Antibody substitutions against an SHSP domain-containing protein

The target was an SHSP domain-containing protein from the TACK group.

Target sequence: MVDQIKLSMDIPGVEKKNLELKVSEKTVIVRASAVIGKRNVHYYRRIDLPVEIDPDSVKARLTAGVLEITARIKPRGFREVTVE

Starting antibody Fv, numbered sequentially along each chain: VH: QVQLLESGGKLVKPGGSLRLSCAASGFTFSDSLMIWIRQAPGKGLEWISYIFPNEDITIYADSLMGRFTISRDNAKNSLYLQMNSLRTEDTAVYYCARGLVNPGAKDDLPVGIEHWGQGTLVTVSS VL: DIVMTQSPLSLPVTPGEPASISCRSSQSLLDFDGNTFLEWYLQKPGQSPQLLIYLVSNRASGVPDRFSGSGSGTDFTLKISRVEAEDAGVYYCMQTIQPHLTFGGGTKVEIK

Computed backbone of the complex, before any changes:
């Protein structure tokens, strides 16, 4: 029962082999390239996230030129700890 | 002044789809965190999702992810909620809302819900 | 999810008398920067909710000073120093410490 953040962007013409996705707890970086017609097209996005995420939870799906990225959101603030 | 006006609420059958719209005016919509909240008849308030001013960044309640999609069109000052695979428990008044953001905070999360629309009723019934 | 528990569920009040509403959270609402993320709303009959208090004790614009909020950690109180007829409705607390926003179940204030 962990809420997720979702990011989406249009990267038409990109194949998975030409897509680089780097993540941290606070940042997503997307680099990609494609050939559309006779043009070379380059995509770059640096996204500073409004919440901290678990980088190991990141999933990415590329479908019909749309990249969707989801990640689990980390809890904020103090947590009560049970003393054993 | 600040106005938020929801529309699109109607009776739909279970399994159906419906798109709600919210027209905004009286503030800089493109700079605002926008929120959908619902209230089942005679019940309390439930957060659905919010969308940030940029980057198509959205956060969803886990139970609704995959069925509901929040979106915005800053050129039209409009917020949307696409609802799919509707169930009877989705019956509620749906509110469009503007988040109150604490200036200078290290993140852009809301510290309240400053402005609310008047709501639009969605009824899911066979 | 953070559970927000309000008491009482119903509060009949004589006009001019004080009223006090309690809200308890299942986890601390204090963040690392020292802010406490607790809000109060009023939903008058037939209306949308309206923000009364944010960050525990700050009154939203246009909210009369007879409304005051207090509390810390997990225990919070909304006080109305002298209830007026227009104060009738359902009061909700809400937490914003987590991105997943949760509301209390509500306290119905009725004017006797």

All structures and binding outcomes here were computed, and none was measured.

Heavy-chain F52I+I59M was likely a large setback. In the starting design, our first template, these CDR-H2 residues made hydrophobic contacts, F52 with target P50 and I59 with target I5 and I73. The variant could not be placed on the target with confidence. Losing a ring and exchanging a branched side chain for a flexible one may have spoiled the fit, but the two effects could not be separated.

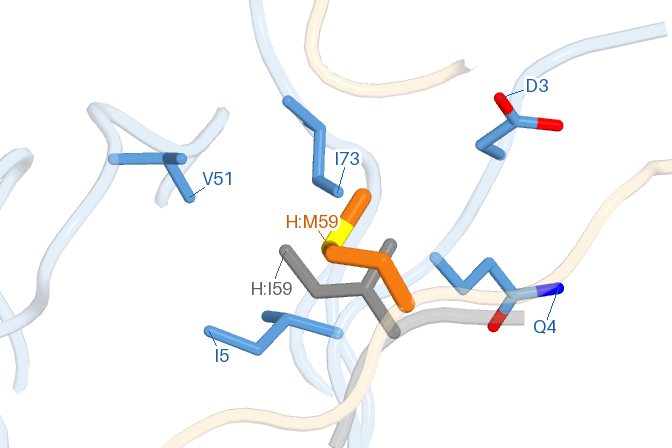
Heavy-chain I59M near target I5, V51 and I73, with the variant laid onto the earlier pose, the old side chain gray, the new one orange and target residues blue. Each close-up shows one of several predicted models, with close polar atoms joined by dashes; only those that persist from model to model count as bonds in the text.

Given light-chain F32Y, the model expected essentially unaltered binding. The phenylalanine in CDR-L1 lay against target G77 and F78. Tyrosine kept both contacts and added a hydrogen bond to the G77 backbone, perhaps merely replacing one it could make with water.

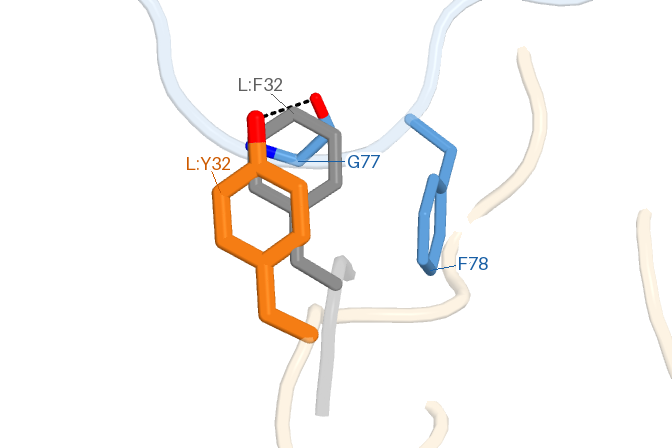
Light-chain F32Y with target G77 and F78.

Per the model, light-chain L30Y probably did not alter affinity. Leucine and tyrosine both rested on target F78, so the ring reached no new partner. Elsewhere, heavy-chain D56 gained a salt bridge to target R45, and light-chain F32 lost contact with target G77.

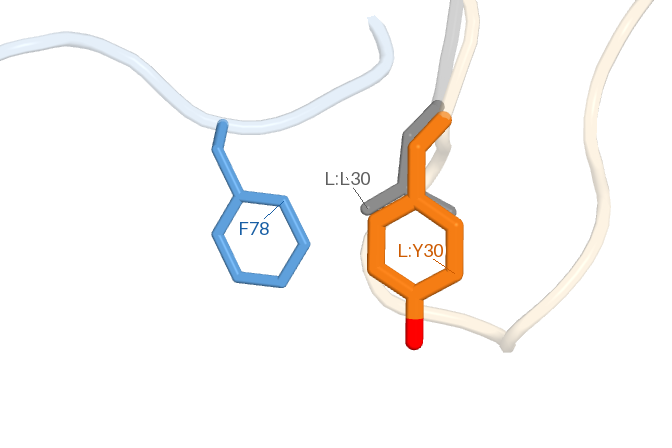
Light-chain L30Y beside target F78, with the old binder laid onto the new pose.

Heavy-chain D56W+D108W was likely a wash for predicted binding. Position 56 in CDR-H2 only grazed target K6, L7 and S8 with either side chain, and position 108 in CDR-H3 found no consistent partner. Tryptophan pays mainly by burying surface, and neither ring appeared to bury much against the target.

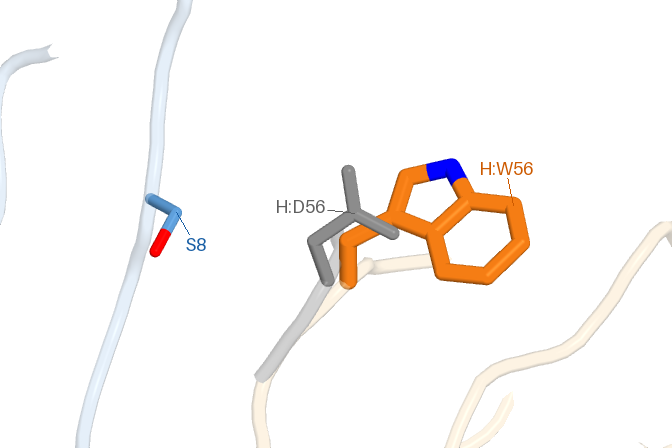
Heavy-chain D56W near target S8.

With heavy-chain E55D+L109V, the model expected binding to stay about level. The shorter acid at CDR-H2 position 55 retained the salt bridge to target R45 and the contact with target I47. In CDR-H3, valine hardly reached target V51 and R76, which leucine had pressed against. New contacts from heavy-chain I59 to V51 and light-chain D31 to R76 may have compensated.

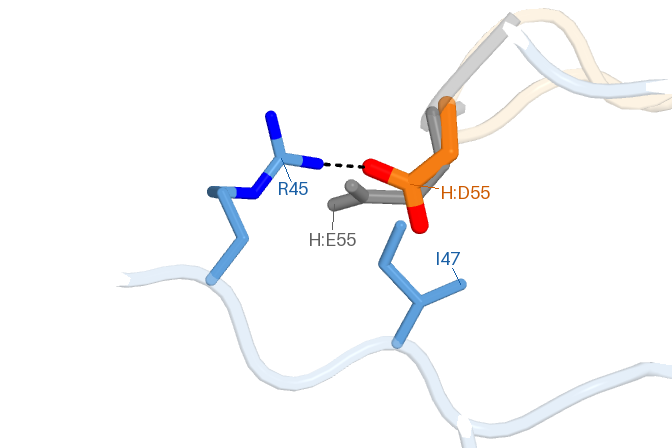
Heavy-chain E55D with target R45 and I47.

Light-chain H100Q probably raised affinity, according to the model, and this variant became the template. The CDR-L3 histidine had touched and hydrogen-bonded to target D3, whereas glutamine only brushed it. Light-chain Q98 also lost its contacts with target P75 and R76. The gains were in the heavy chain: D56 formed a salt bridge to target R45, D107 met target V51, and D108 made a backbone hydrogen bond with target P50. I would infer that removing the ring let the Fv settle differently.

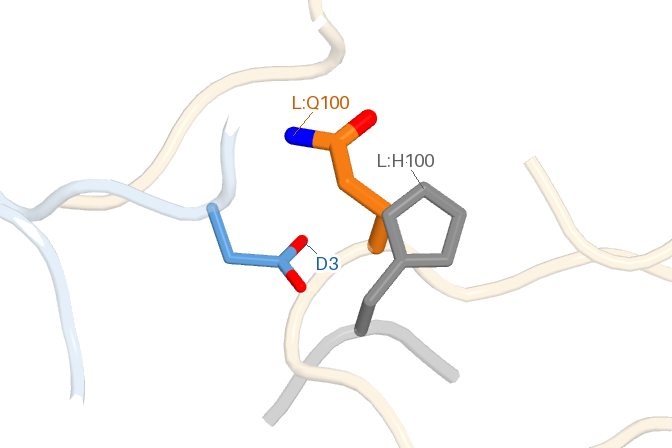
Light-chain H100Q beside target D3.

Light-chain F32Y, made on this new template, was likely neutral. The phenylalanine now lay along target R76, G77 and F78, with a backbone hydrogen bond to R76. Tyrosine preserved all of this and again bonded to the G77 backbone, with no predicted benefit.

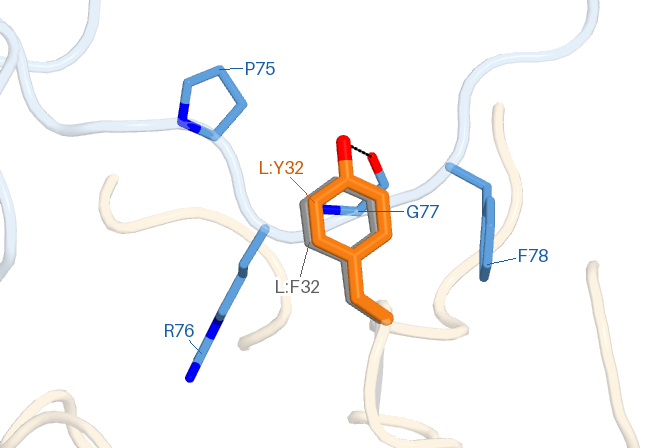
Light-chain F32Y along target P75, R76, G77 and F78.

Given heavy-chain L109A + light-chain L30V, the model expected diminished binding. Alanine withdrew from target V51 and R76, and valine from target F78. The salt bridge to target R45 passed from heavy-chain D56 to E55, and light-chain I97 left target G77. Thinning two hydrophobic contacts at once was a plausible cause, though shortening heavy-chain 109 to valine had been tolerated earlier.

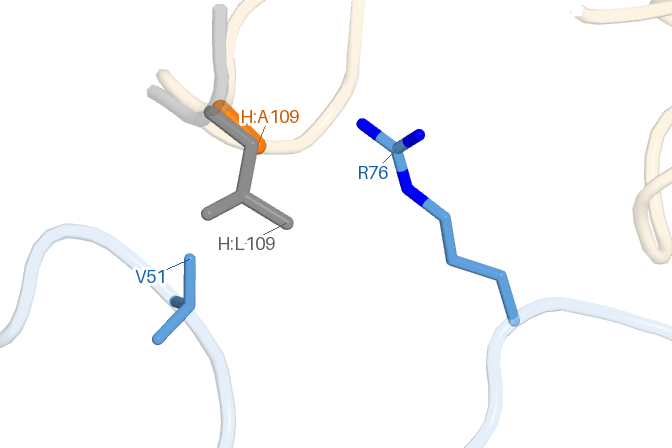
Heavy-chain L109A with target V51 and R76.

Per the model, light-chain L30F probably lowered affinity. Phenylalanine contacted target F78 as leucine had, but light-chain F32 and I97 both lost their backbone hydrogen bonds to target R76. The ring may have disturbed the neighbouring loops. Bulk alone was not a sufficient explanation, since tyrosine had been neutral here on the starting design.

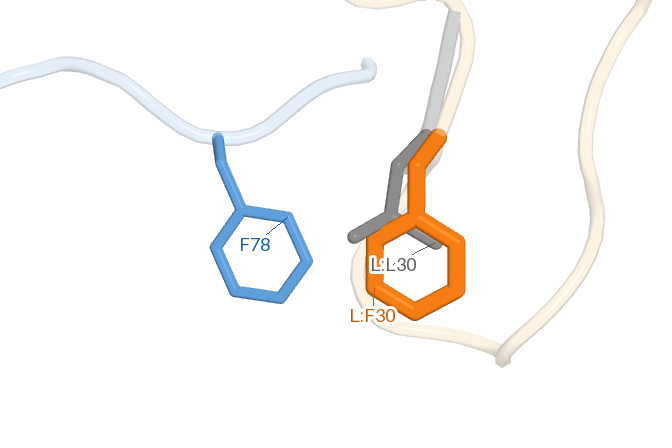
Light-chain L30F beside target F78.

Heavy-chain D107E + light-chain I97V was likely a setback for predicted binding. The CDR-H3 aspartate had touched target V51 and formed a salt bridge with target R76. Glutamate kept the first contact but lost the bridge, bonding instead to the backbone of target E52, close to that residue's own negative charge. In CDR-L3, valine held the backbone hydrogen bond to R76 but no longer reached target G77. Charge repulsion, lost packing or both could have been responsible.

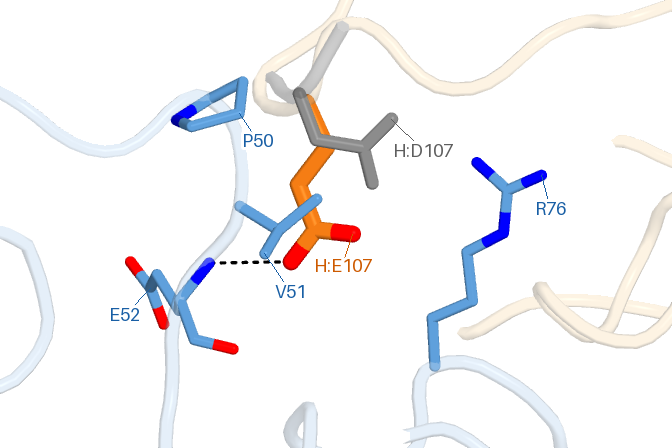
Heavy-chain D107E among target P50, V51, E52 and R76.

For heavy-chain T58S + light-chain F32S, the model expected little change in binding. Serine at CDR-H2 position 58 kept the backbone-to-backbone hydrogen bond with target K6, though a second bond to that backbone disappeared. Serine at light-chain 32 gave up most of the contact with target R76 to F78. Heavy-chain Y60 gained contact with K6, and light-chain I97 traded its hydrogen bond to R76 for packing. The contacts did not fully explain why losing the ring cost so little.

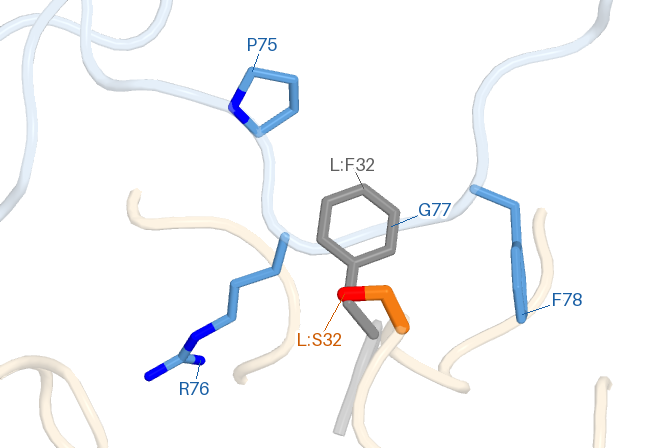
Light-chain F32S near target P75, R76, G77 and F78.

Heavy-chain D108E+L109R probably reduced affinity in the model. Glutamate reproduced the aspartate's packing and backbone hydrogen bond with target P50. Arginine still touched target V51 and R76, but brought a positive charge next to R76 where leucine had been neutral. That repulsion was the more obvious suspect, although the substitutions were not separated.

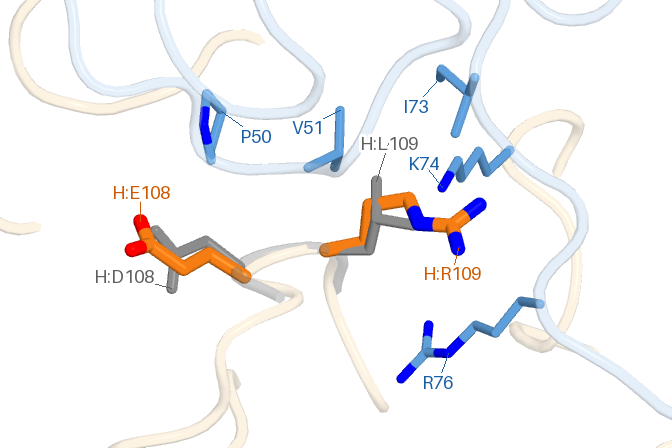
Heavy-chain D108E+L109R with target P50, V51, K74 and R76.

Heavy-chain D108F + light-chain F37Y was likely a step backward in predicted binding. Phenylalanine at 108 kept both interactions with target P50. In CDR-L1, F37 had lain against target R76, but tyrosine scarcely touched it. Light-chain F32 also lost its backbone hydrogen bond to R76, while light-chain D31 switched from packing against it to a salt bridge. The hydroxyl may have unsettled the seat for this arginine, though a cost from D108F could not be excluded.

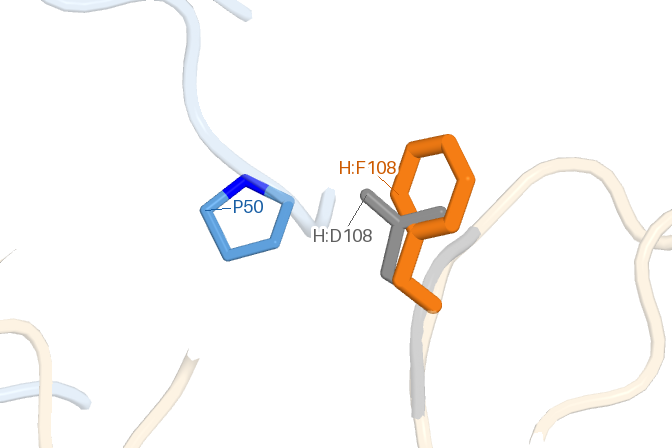
Heavy-chain D108F beside target P50.

Given heavy-chain D107N, the model expected binding much like the template's. Asparagine kept the contact with target V51 and replaced the salt bridge to target R76 with a hydrogen bond. The charge therefore seemed dispensable when a polar group of the same length could still engage the arginine.

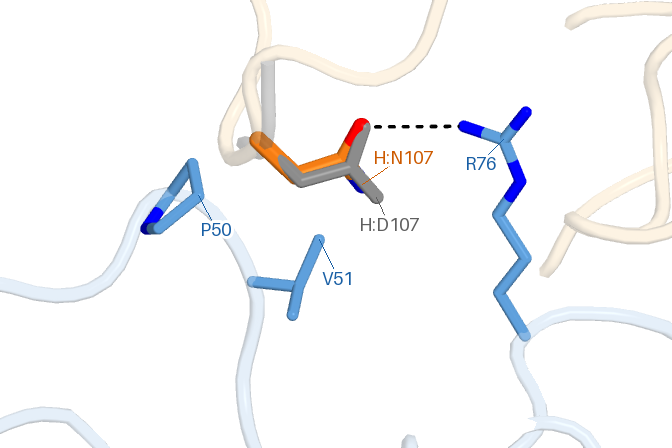
Heavy-chain D107N with target P50, V51 and R76.

Per the model, heavy-chain E55D + light-chain P99A probably boosted affinity, and both were carried into the template. E55 had by then no stable partner, whereas aspartate touched target I47 and took over the salt bridge to target R45 from heavy-chain D56. In CDR-L3, proline had contacted target D3 and I73. Alanine gave up I73 but made a backbone hydrogen bond to D3, as did neighbouring light-chain Q100. Replacing proline frees a backbone NH and relaxes the loop, which could explain this gain, but neither substitution was tried alone.

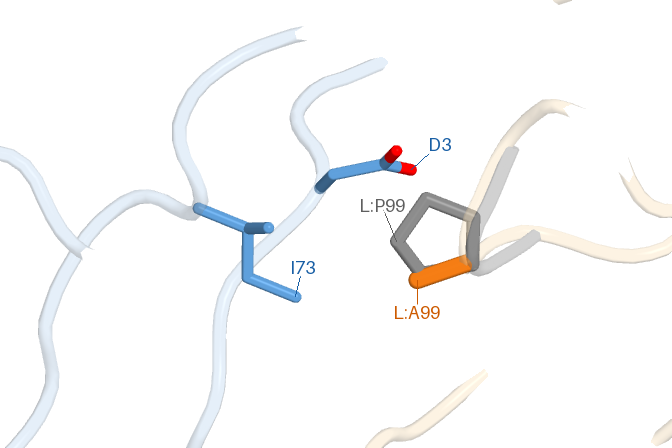
Light-chain P99A with target D3 and I73.

Heavy-chain T58E + light-chain Q98R was likely an improvement in predicted binding, and this variant became the template. Glutamate kept the backbone pairing with target K6, lost threonine's second hydrogen bond, and showed no salt bridge to the lysine. In CDR-L3, glutamine had only skimmed target D3, whereas arginine lay against it and formed a salt bridge. That charge pair was the most evident source of the gain, although a contribution from T58E remained possible.

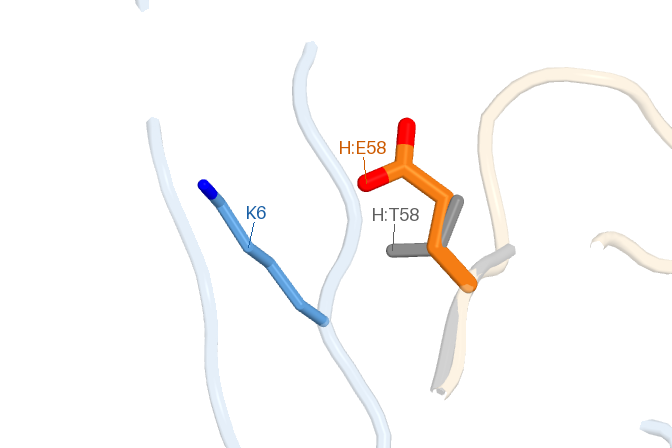
Heavy-chain T58E beside target K6.

Given heavy-chain L109R + light-chain F32Y, the model expected greatly diminished binding. Arginine kept leucine's contacts with target V51 and R76 but again set like charges together. Tyrosine retained the interactions with R76 and target F78 while losing target G77, and light-chain T96 and I97 both lost their backbone hydrogen bonds to R76. F32Y alone had twice been neutral on earlier templates, and both variants containing L109R had fared worse, so I would suspect the arginine.

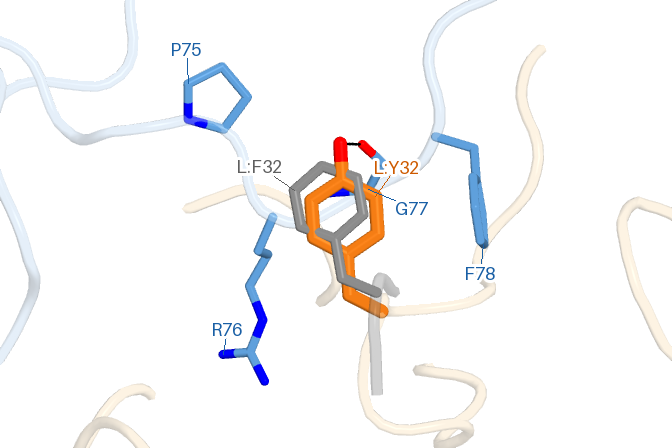
Light-chain F32Y with target P75, R76, G77 and F78.

The best design therefore carried heavy-chain E55D+T58E and light-chain Q98R+P99A+H100Q. It had a confidently modelled interface and was predicted to bind far better than the starting antibody.

Final sequence: VH: QVQLLESGGKLVKPGGSLRLSCAASGFTFSDSLMIWIRQAPGKGLEWISYIFPNDDIEIYADSLMGRFTISRDNAKNSLYLQMNSLRTEDTAVYYCARGLVNPGAKDDLPVGIEHWGQGTLVTVSS VL: DIVMTQSPLSLPVTPGEPASISCRSSQSLLDFDGNTFLEWYLQKPGQSPQLLIYLVSNRASGVPDRFSGSGSGTDFTLKISRVEAEDAGVYYCMQTIRAQLTFGGGTKVEIK

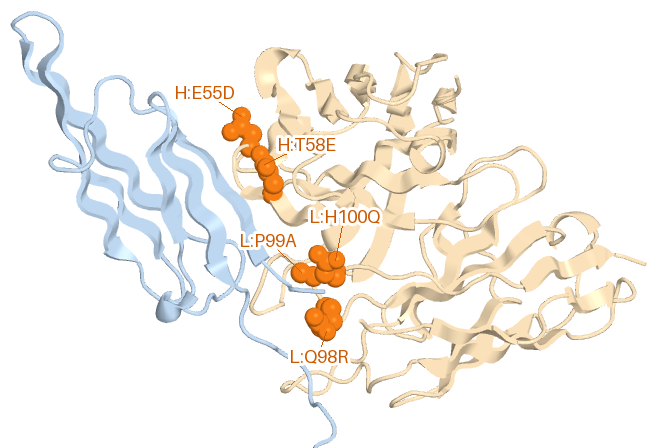
The final complex, with the target pale blue, the binder pale orange and side chains that differ from the start as orange spheres.

The predictions favored a binder that held three parts of this target. At its N-terminus, target D3 was best served by a CDR-L3 with arginine at light-chain 98 for a salt bridge, and alanine and glutamine at 99 and 100 offering backbone hydrogen bonds. Heavy-chain D62 and M65 added contacts with target M1, V2, Q4 and K6.

Across target I5, L7, P50 and V51, the favored side chains were hydrophobic: heavy-chain F52, I57, I59 and L109. Heavy-chain 58 and 108 bonded through their backbones to target K6 and P50, keeping those bonds with every side chain tried. The salt bridge to target R45 came and went, and was not a steady feature of the final complex.

Around target R76, G77 and F78, the predictions favored a short acid or amide at heavy-chain 107, leucine at light-chain 30, phenylalanine at light-chain 37, and backbone hydrogen bonds from light-chain 96 and 97. Light-chain 32 was more forgiving than its contacts suggested. Judging mostly from paired substitutions, the things to avoid were a positive charge beside R76, a longer acid reaching target E52, trimming both contact leucines together, and changing heavy-chain F52 and I59 at once. Extra aromatic bulk brought no predicted gain wherever it was tried.